# A minibinder against a PIN domain-containing protein from Pseudomonadota

Target: MRLLISDANILIDMEAGALMETLFQLPMQFGIPDLLYYEEIEPGSPGLEDLGLQVMEVSGDFVAYAEQLPGQHNHLLPAKSGPKPSYNDYLALALAKQETCTLLTGDANLRIVANKEHVNVMGTIGLLIST

Starting binder: MEIEEEAEEIKEKVKRIARKELKELEKEGIDEEEILEKLQKLKAQIIEYLIELNKAYEEGEISEEEYRKIYKILIVPYKRVRYLIYYVEALMKQ

This is the structural model for those sequences.
């Protein structure tokens, strides 16, 4: 089964729309960085591990990689595309690179950075079409 | 010295610095740049230990169980140091 690395906003939006169980019934596996999960997801959506969410460790090399991304990319991002990605967004990108997996995000700026870092990106519409 | 012992020492060191620096931040005339420099050095050290930990695991020197235990010890001070850096940087922008 294919593994996708999710950013926080996808999971927050699915919880807000009461679509979380539907998400985990798709023929996909979903992972997120542990730091992101405990900071942004667990407080509002406990129990996602029981639904199949993989809470994944980021190795030291990829923590170091994530630390460099804002300095390398933030100043190049168009203001019209919205706010700069957060550190946790960059950590999700780093995990996708660590695992050689597609990053699931709806954020235009994070997609721009992922493309420059050669990480494949899928949005919510792409996810629904691929099922 | 074992990687686990070093990780516990870093965790305790970060706790002591966090208590001291937070109390000093309440005082007028502190040097925020000096505090930030200390925190950045701690962050770099924690990242180096995380790198060494993963290398030891990949080379078979430690088990998956040992890796996860030590990772959890190191990730806590990493999170704390990032929060403190963010807080100090916000103070410097006032």
């Amino acid at each position: 089964m294919r593994l996708l690395i999710s950013d926080a906003n996808i999971l927050i939006d699915m919880e807000a729309g009461a679509l979380m169980e539907t998400l985990f019934q798709l023929p996909m596996q979903f992972g997120i960085p542990d730091l992101l999960y405990y900071e942004e997801i667990e407080p509002g959506s406990p129990g996602l591990e029981d639904l199949g969410l993989q809470v994944m460790e980021v190795s030291g090399d990829f923590v170091a990689y994530a630390e460099q991304l804002p300095g390398q990319h933030n100043h190049l991002l168009p203001a019209k595309s919205g706010p700069k990605p957060s550190y946790n967004d960059y950590l999700a990108l780093a995990l996708a690179k660590q695992e050689t997996c597609t990053l699931l995000t709806g954020d235009a700026n994070l997609r721009i950075v992922a493309n420059k870092e050669h990480v494949n990106v899928m949005g919510t519409i792409g996810l629904l079409i691929s099922t | 010295m074992e990687i686990e012992e070093e990780a516990e020492e870093i965790k305790e060191k970060v706790k002591r610095i966090a208590r001291k620096e937070l109390k000093e931040l309440e005082k007028e005339g502190i040097d925020e740049e000096e505090i930030l420099e200390k925190l950045q050095k701690l962050k770099a050290q924690i990242i180096e230990y995380l790198i060494e930990l993963n290398k030891a695991y990949e080379e078979g020197e430690i088990s998956e169980e040992e890796y996860r235990k030590i990772y959890k010890i190191l990730i806590v001070p990493y999170k704390r140091v990032r929060y403190l850096i963010y807080y100090v940087e916000a103070l410097m922008k006032q």

None of these binders was made or tested; all structures and binding effects are predictions.

## Helix 3 and the target's acidic residues

The binder carrying N54S/R68S/Y71H/Y78M was predicted to bind far worse than the start, the first running best, and had no reliable pose. Binder N54 had touched target S59, and R68 had grazed target E57. On helix 3, Y71 had hydrogen-bonded to target D34 and the V58 backbone, and Y78 to target E67 and Y87. Shortening one tyrosine and replacing the other with methionine probably sacrificed those bonds.

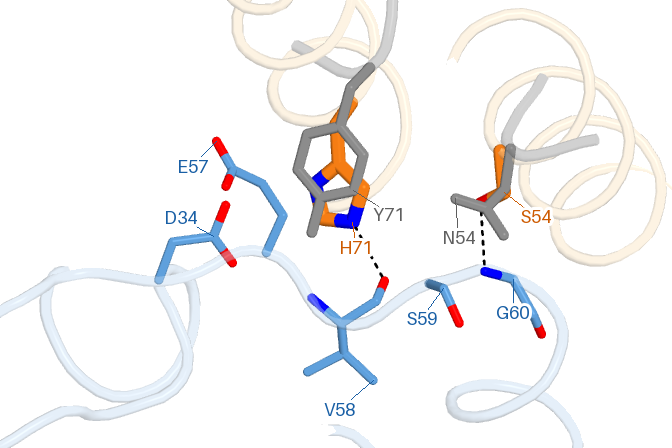
Y71H and N54S near target D34, E57 and S59, with old side chains gray, new ones orange and target residues blue. Dashes in these pictures mark polar contacts in a single prediction; some don't hold up in repeat predictions, and the text doesn't count them.

For K43V/Y71R/R82H, the predicted change in binding was an increase. Binder R71 formed a salt bridge with target D34 and kept the V58 backbone bond, a plausible benefit of placing a cation among acids. V43 and H82 gave up salt bridges to target E67, though V43 still touched it and H82 hydrogen-bonded to it. Binder L50, N54 and Y67 also gained contacts. The edits were carried forward together, with none isolated as the cause.

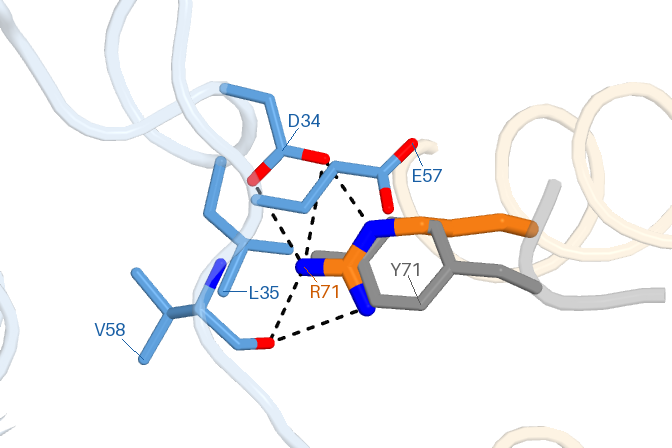
Y71R beside target D34, L35, E57 and V58.

What A18G/L74I/Y83R did to predicted binding was essentially nothing, and the running best stayed. Binder positions 18 and 74 made no lasting target contact. Position 83 traded a hydrogen bond with target E40 for a salt bridge with E39, perhaps an even exchange.

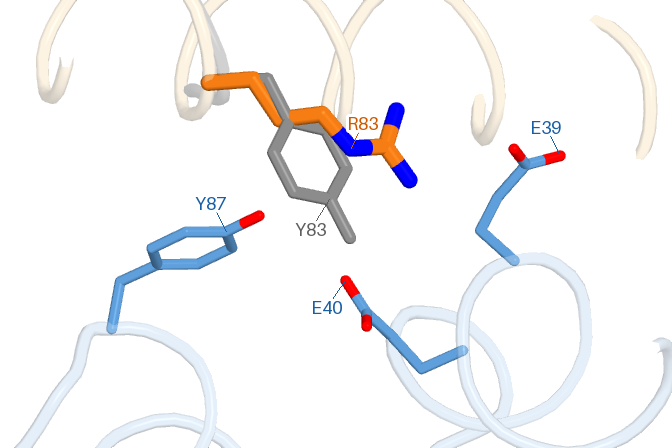
Y83R beside target E39, E40 and Y87.

## The packing around target L35 and G60

With I51T/I75Y/Y78L, the binder fell far below the running best in predicted binding and lacked a dependable pose. Binder I51 had rested on target G60, I75 on D34 and L35, and Y78 on L35, V63 and Y87. Threonine offers less nonpolar surface, tyrosine may have crowded position 75, and leucine cannot reproduce the bond from Y78 to target E67.

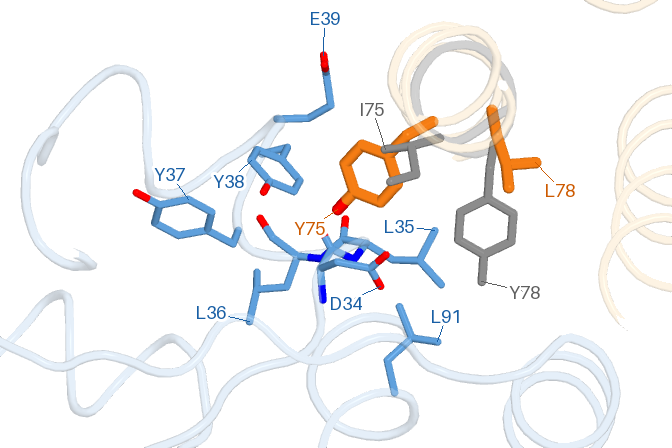
I75Y and Y78L laid onto the earlier pose near target D34, L35 and L91.

Y67L/I75G brought a large decrease in predicted binding, leaving the pose uncertain. Leucine removed the hydroxyl available to bond with target E57. Glycine removed the side chain covering target L35 and may also have loosened helix 3.

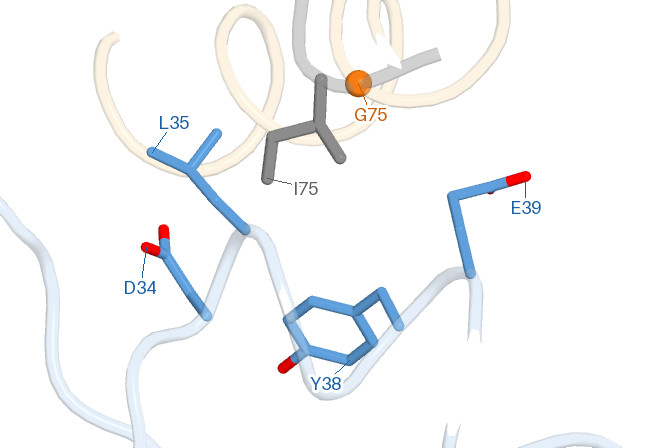
I75G laid onto the earlier pose near target D34 and L35.

The effect of R68W/K72M/I75W/Y78W was to reduce predicted binding sharply, with no trustworthy pose. Binder R68 and K72 had lain by target E57 and Y38, and both lost their charge. Two tryptophans may have been too bulky for the space around target L35.

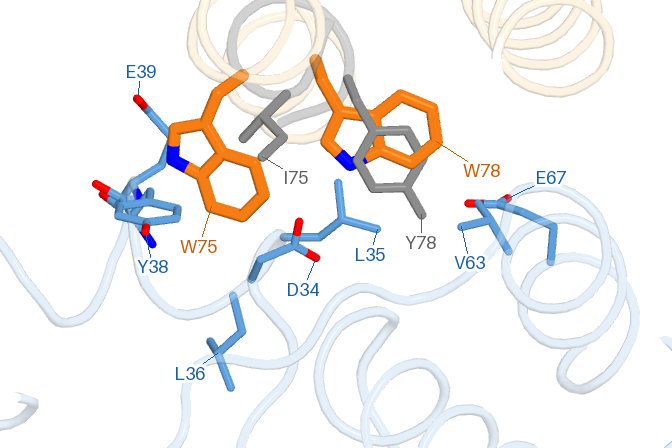
Y78W and I75W laid onto the earlier pose near target L35, V63 and E67.

The I51L/H82L design was expected to underperform the running best by a wide margin and had no settled pose. Leucine branches differently from isoleucine, which could matter against target G60, where packing is directly on the backbone. At binder position 82, it could not replace histidine's hydrogen bond to target E67.

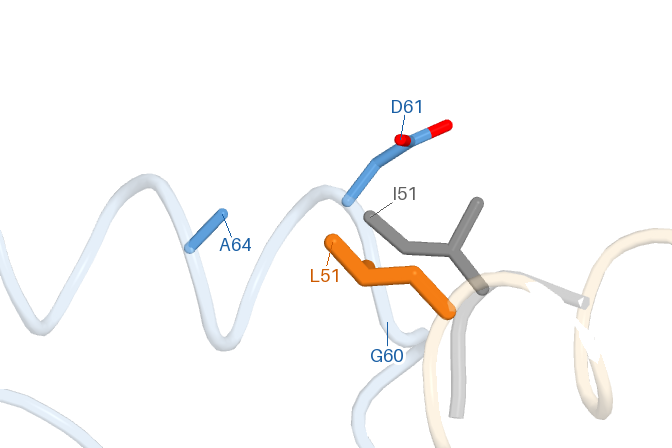
I51L laid onto the earlier pose near target G60, D61 and A64.

For K72E/Y78F/H82N, computed binding dropped steeply and the pose became unreliable. Phenylalanine kept the ring of binder Y78 but lacked its hydroxyl, and asparagine might not reach as H82 had, so both bonds to target E67 were at risk. K72E also put a negative charge near an acidic surface.

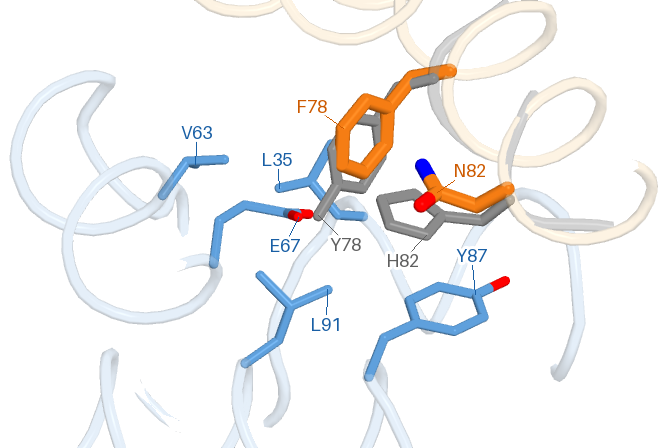
Y78F and H82N laid onto the earlier pose near target L35, E67 and Y87.

What I47F/I75T/Y78Q/H82R did to predicted binding was reduce it greatly, leaving no credible pose. Binder I47 had fitted against target V63, A64 and E67, where phenylalanine may be too large. Threonine and glutamine made the surface facing target L35 more polar. H82R restored the starting residue opposite target E67.

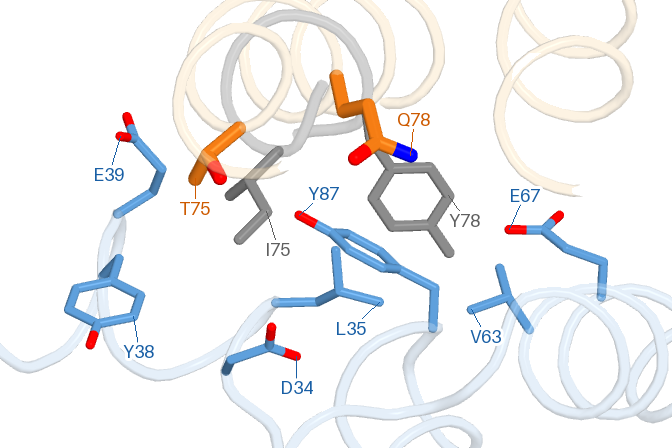
Y78Q and I75T laid onto the earlier pose near target L35, V63 and E67.

## Polar contacts around target E40 and E57

The binder carrying I51Q/N54V/K79R was predicted to do far worse than the running best and lacked a reliable pose. Binder K79 had formed a salt bridge with target E40 and hydrogen bonds with Y87, N88 and the L35 backbone, a setting that arginine's broader tip may not fit. The other edits made the contact with target G60 polar and removed the amide bonded to its backbone.

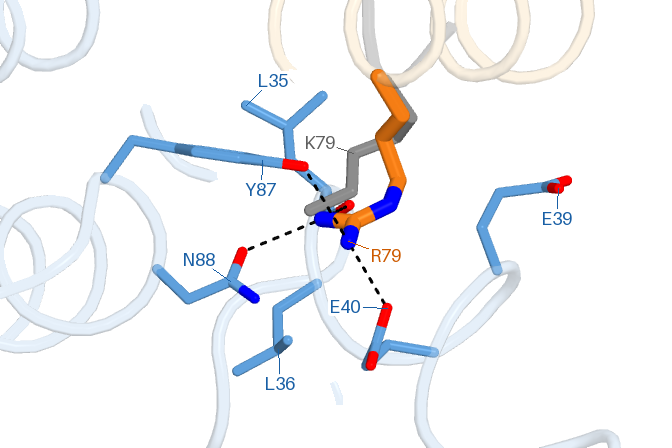
K79R among target L35, E39, E40, Y87 and N88.

R71Y/I73L/K79R/H82R gave a large predicted decrease, with the pose again in doubt. Binder positions 71 and 82 reverted to their starting residues, giving up the charge that paired with target D34. Position 73 had made no lasting contact, while K79R may have disturbed the network around target E40.

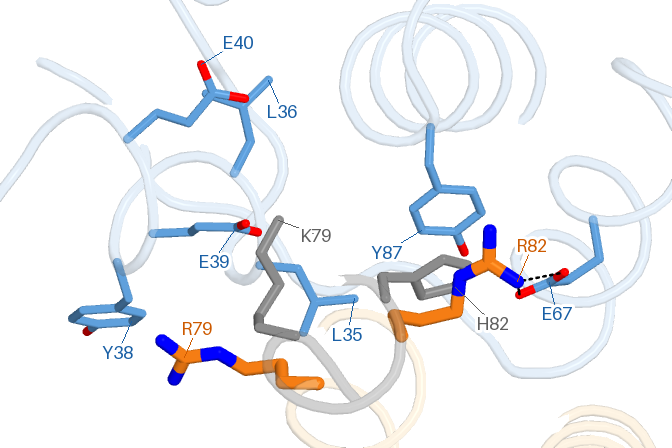
K79R and H82R near target L35, E40, E67 and Y87.

The effect of Y67H/A90V was to improve predicted binding, and both edits were kept. Binder H67 retained the hydrogen bond to target E57 without tyrosine's packing, and V90 stayed clear of the target. E57 gained a hydrogen bond from binder N54 and a salt bridge from R71, while binder Y83 lost its bond to target E40. The smaller ring may have let these partners gather around E57.

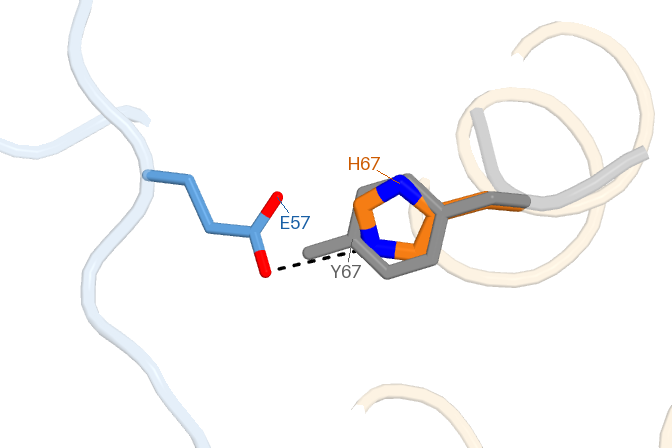
Y67H beside target E57.

## Helix 2 and target E57 to G60

With I30V/K55E/L74I, the binder was predicted to fall far short of the running best. None of these positions held a lasting target contact before or after, yet binder N54 lost its contacts with target E57, S59 and G60. The new negative charge next to N54 could have disfavored this acidic region, but the contacts do not establish a cause.

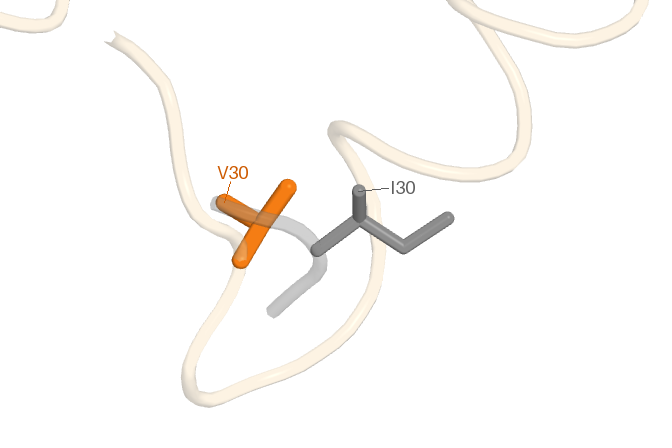
I30V, with no target residue close enough to draw.

For L22I/L25I/N54D/V81A, the predicted change was a decrease. Binder D54 kept the bond to the target G60 backbone but lost E57 and S59, and binder Y78 lost contact with target L91. Aspartate cannot donate a hydrogen bond as asparagine does, although the other edits, none touching the target, may have altered the binder's own packing.

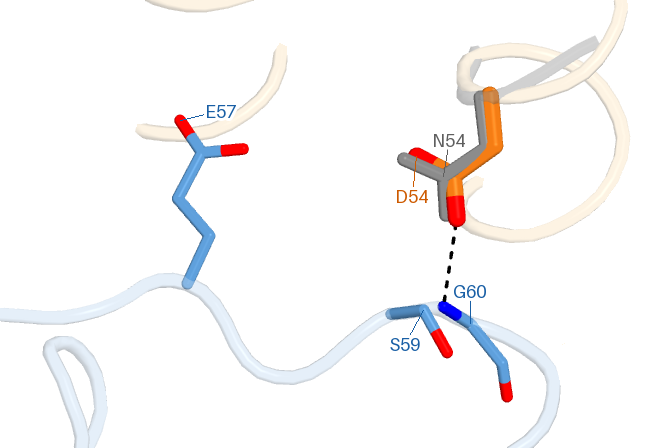
N54D beside target E57, S59 and G60.

What I51V/N54H/R71L did to modelled binding was lower it drastically, with no dependable pose. Leucine could not maintain the salt bridges from binder R71 to target D34 and E57. The shorter valine and bulkier histidine also reshaped the surface facing target S59 and G60.

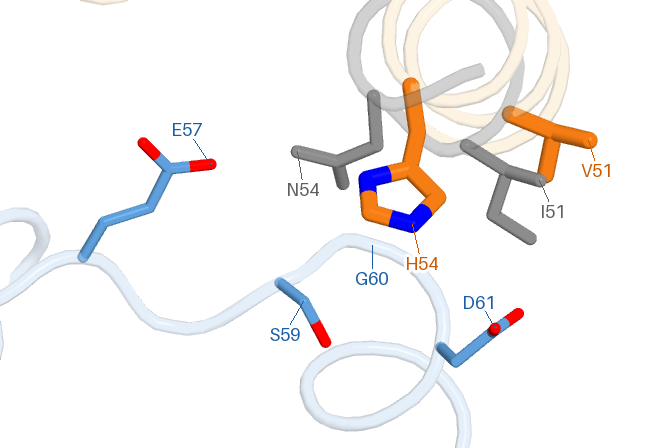
N54H and I51V laid onto the earlier pose near target E57, S59 and G60.

The N54D/R71H/H82R design was predicted to bind far more weakly than the running best. Binder H71 hydrogen-bonded to target D34 but lost both salt bridges and the V58 backbone bond, while D54 held only G60. Binder K79 gained a salt bridge to target E39 but lost its L35 backbone bond, and R82 formed a salt bridge with target E67. These gains apparently did not offset the losses.

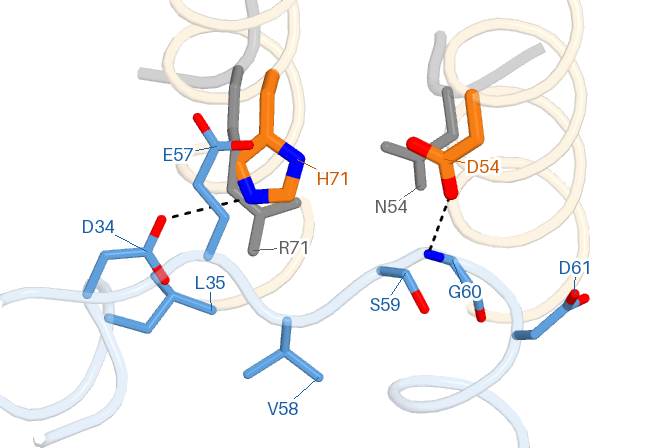
R71H and N54D near target D34, E57, V58 and G60.

## Contacts with target V63, E39 and Y87

L50P/I51T/V76N/K79R produced a steep decrease in predicted binding and no settled pose. Binder L50 and I51 had covered target V63 and G60, and proline may have distorted helix 2 there. V76 had only brushed target E39, while K79R again altered the side chain reaching target E40.

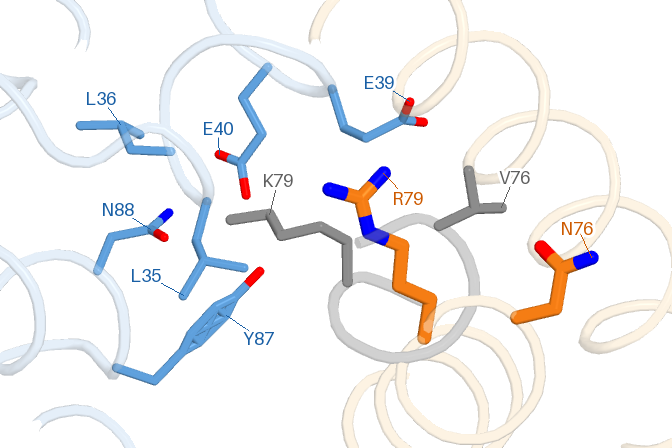
K79R and V76N laid onto the earlier pose near target L35, E39 and E40.

The effect of K20V/I47V/N54D/K79P was to improve predicted binding, making this the running best. Binder P79 gave up lysine's polar bonds but still lay against target E39, E40 and Y87, and neighboring R80 gained a salt bridge with E39. Proline may have reshaped helix 3 usefully. Yet V47 touched only target A64, D54 sat near the like-charged target E57, and binder H67 lost its bond to E57. Position 20 made no lasting contact. The contacts explain this gain only partly.

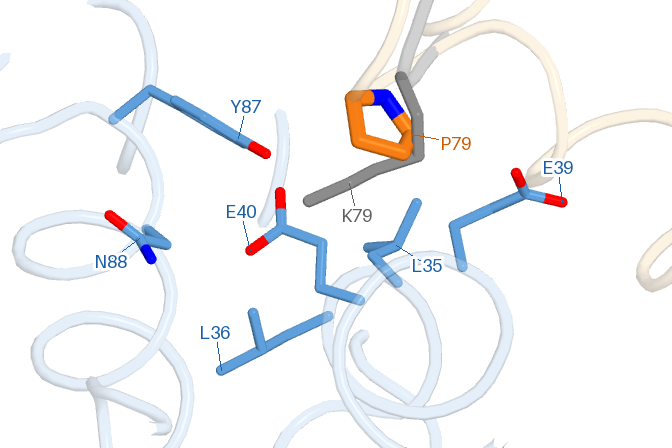
K79P among target L35, E39, E40 and Y87.

The binder carrying L50R/Y78F/P79V was expected to underperform the running best heavily and had no trustworthy pose. Arginine put a charge against nonpolar target V63, phenylalanine removed the hydroxyl bonded to target E67, and valine released proline's backbone constraint near target E39 and E40.

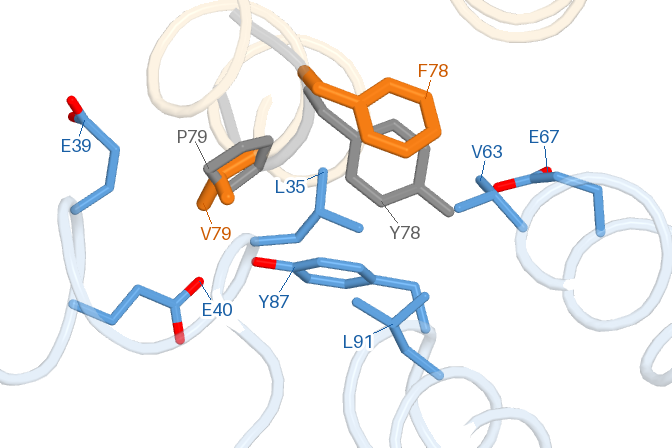
Y78F and P79V laid onto the earlier pose near target L35, E40, E67 and Y87.

## The interface as a whole

The best design combined K20V/K43V/I47V/N54D/Y67H/Y71R/K79P/R82H/A90V. It was predicted to bind far better than the start, with a confidently modelled interface.

Final binder: MEIEEEAEEIKEKVKRIARVELKELEKEGIDEEEILEKLQKLVAQIVEYLIELDKAYEEGEISEEEHRKIRKILIVPYPRVHYLIYYVEVLMKQ

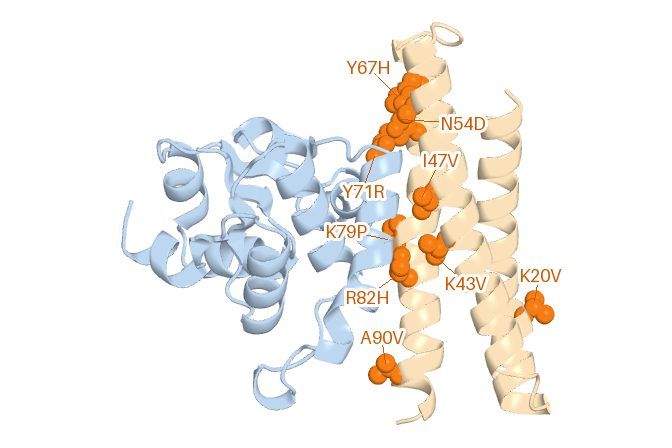
The final complex, with the target pale blue, the binder pale orange and side chains that differ from the start as orange spheres.

Because edits always came in groups, the preferences at single positions are inferences. The predictions favor a nonpolar center: binder L50 on target V63, I51 on G60, I75 on L35, and a modest aliphatic residue at 47 against A64. They favor Y78, whose ring covers target L35, V63 and Y87 while its hydroxyl reaches E67. Every design that changed position 50, 51, 75 or 78 lost its reliable pose, even with conservative substitutions.

Around that center, the predictions favor partners for the target's acids: binder R71 for D34 and E57, R80 for E39, and H82 for E67. Position 79 accommodated lysine or proline, whereas every design with arginine there fared far worse. Position 54 suited a small polar residue bonding to the target G60 backbone, though aspartate appeared in both better and worse designs. The predictions argue against removing the charge at 71, dropping the hydroxyl at 78, or adding bulk or polarity to the nonpolar center.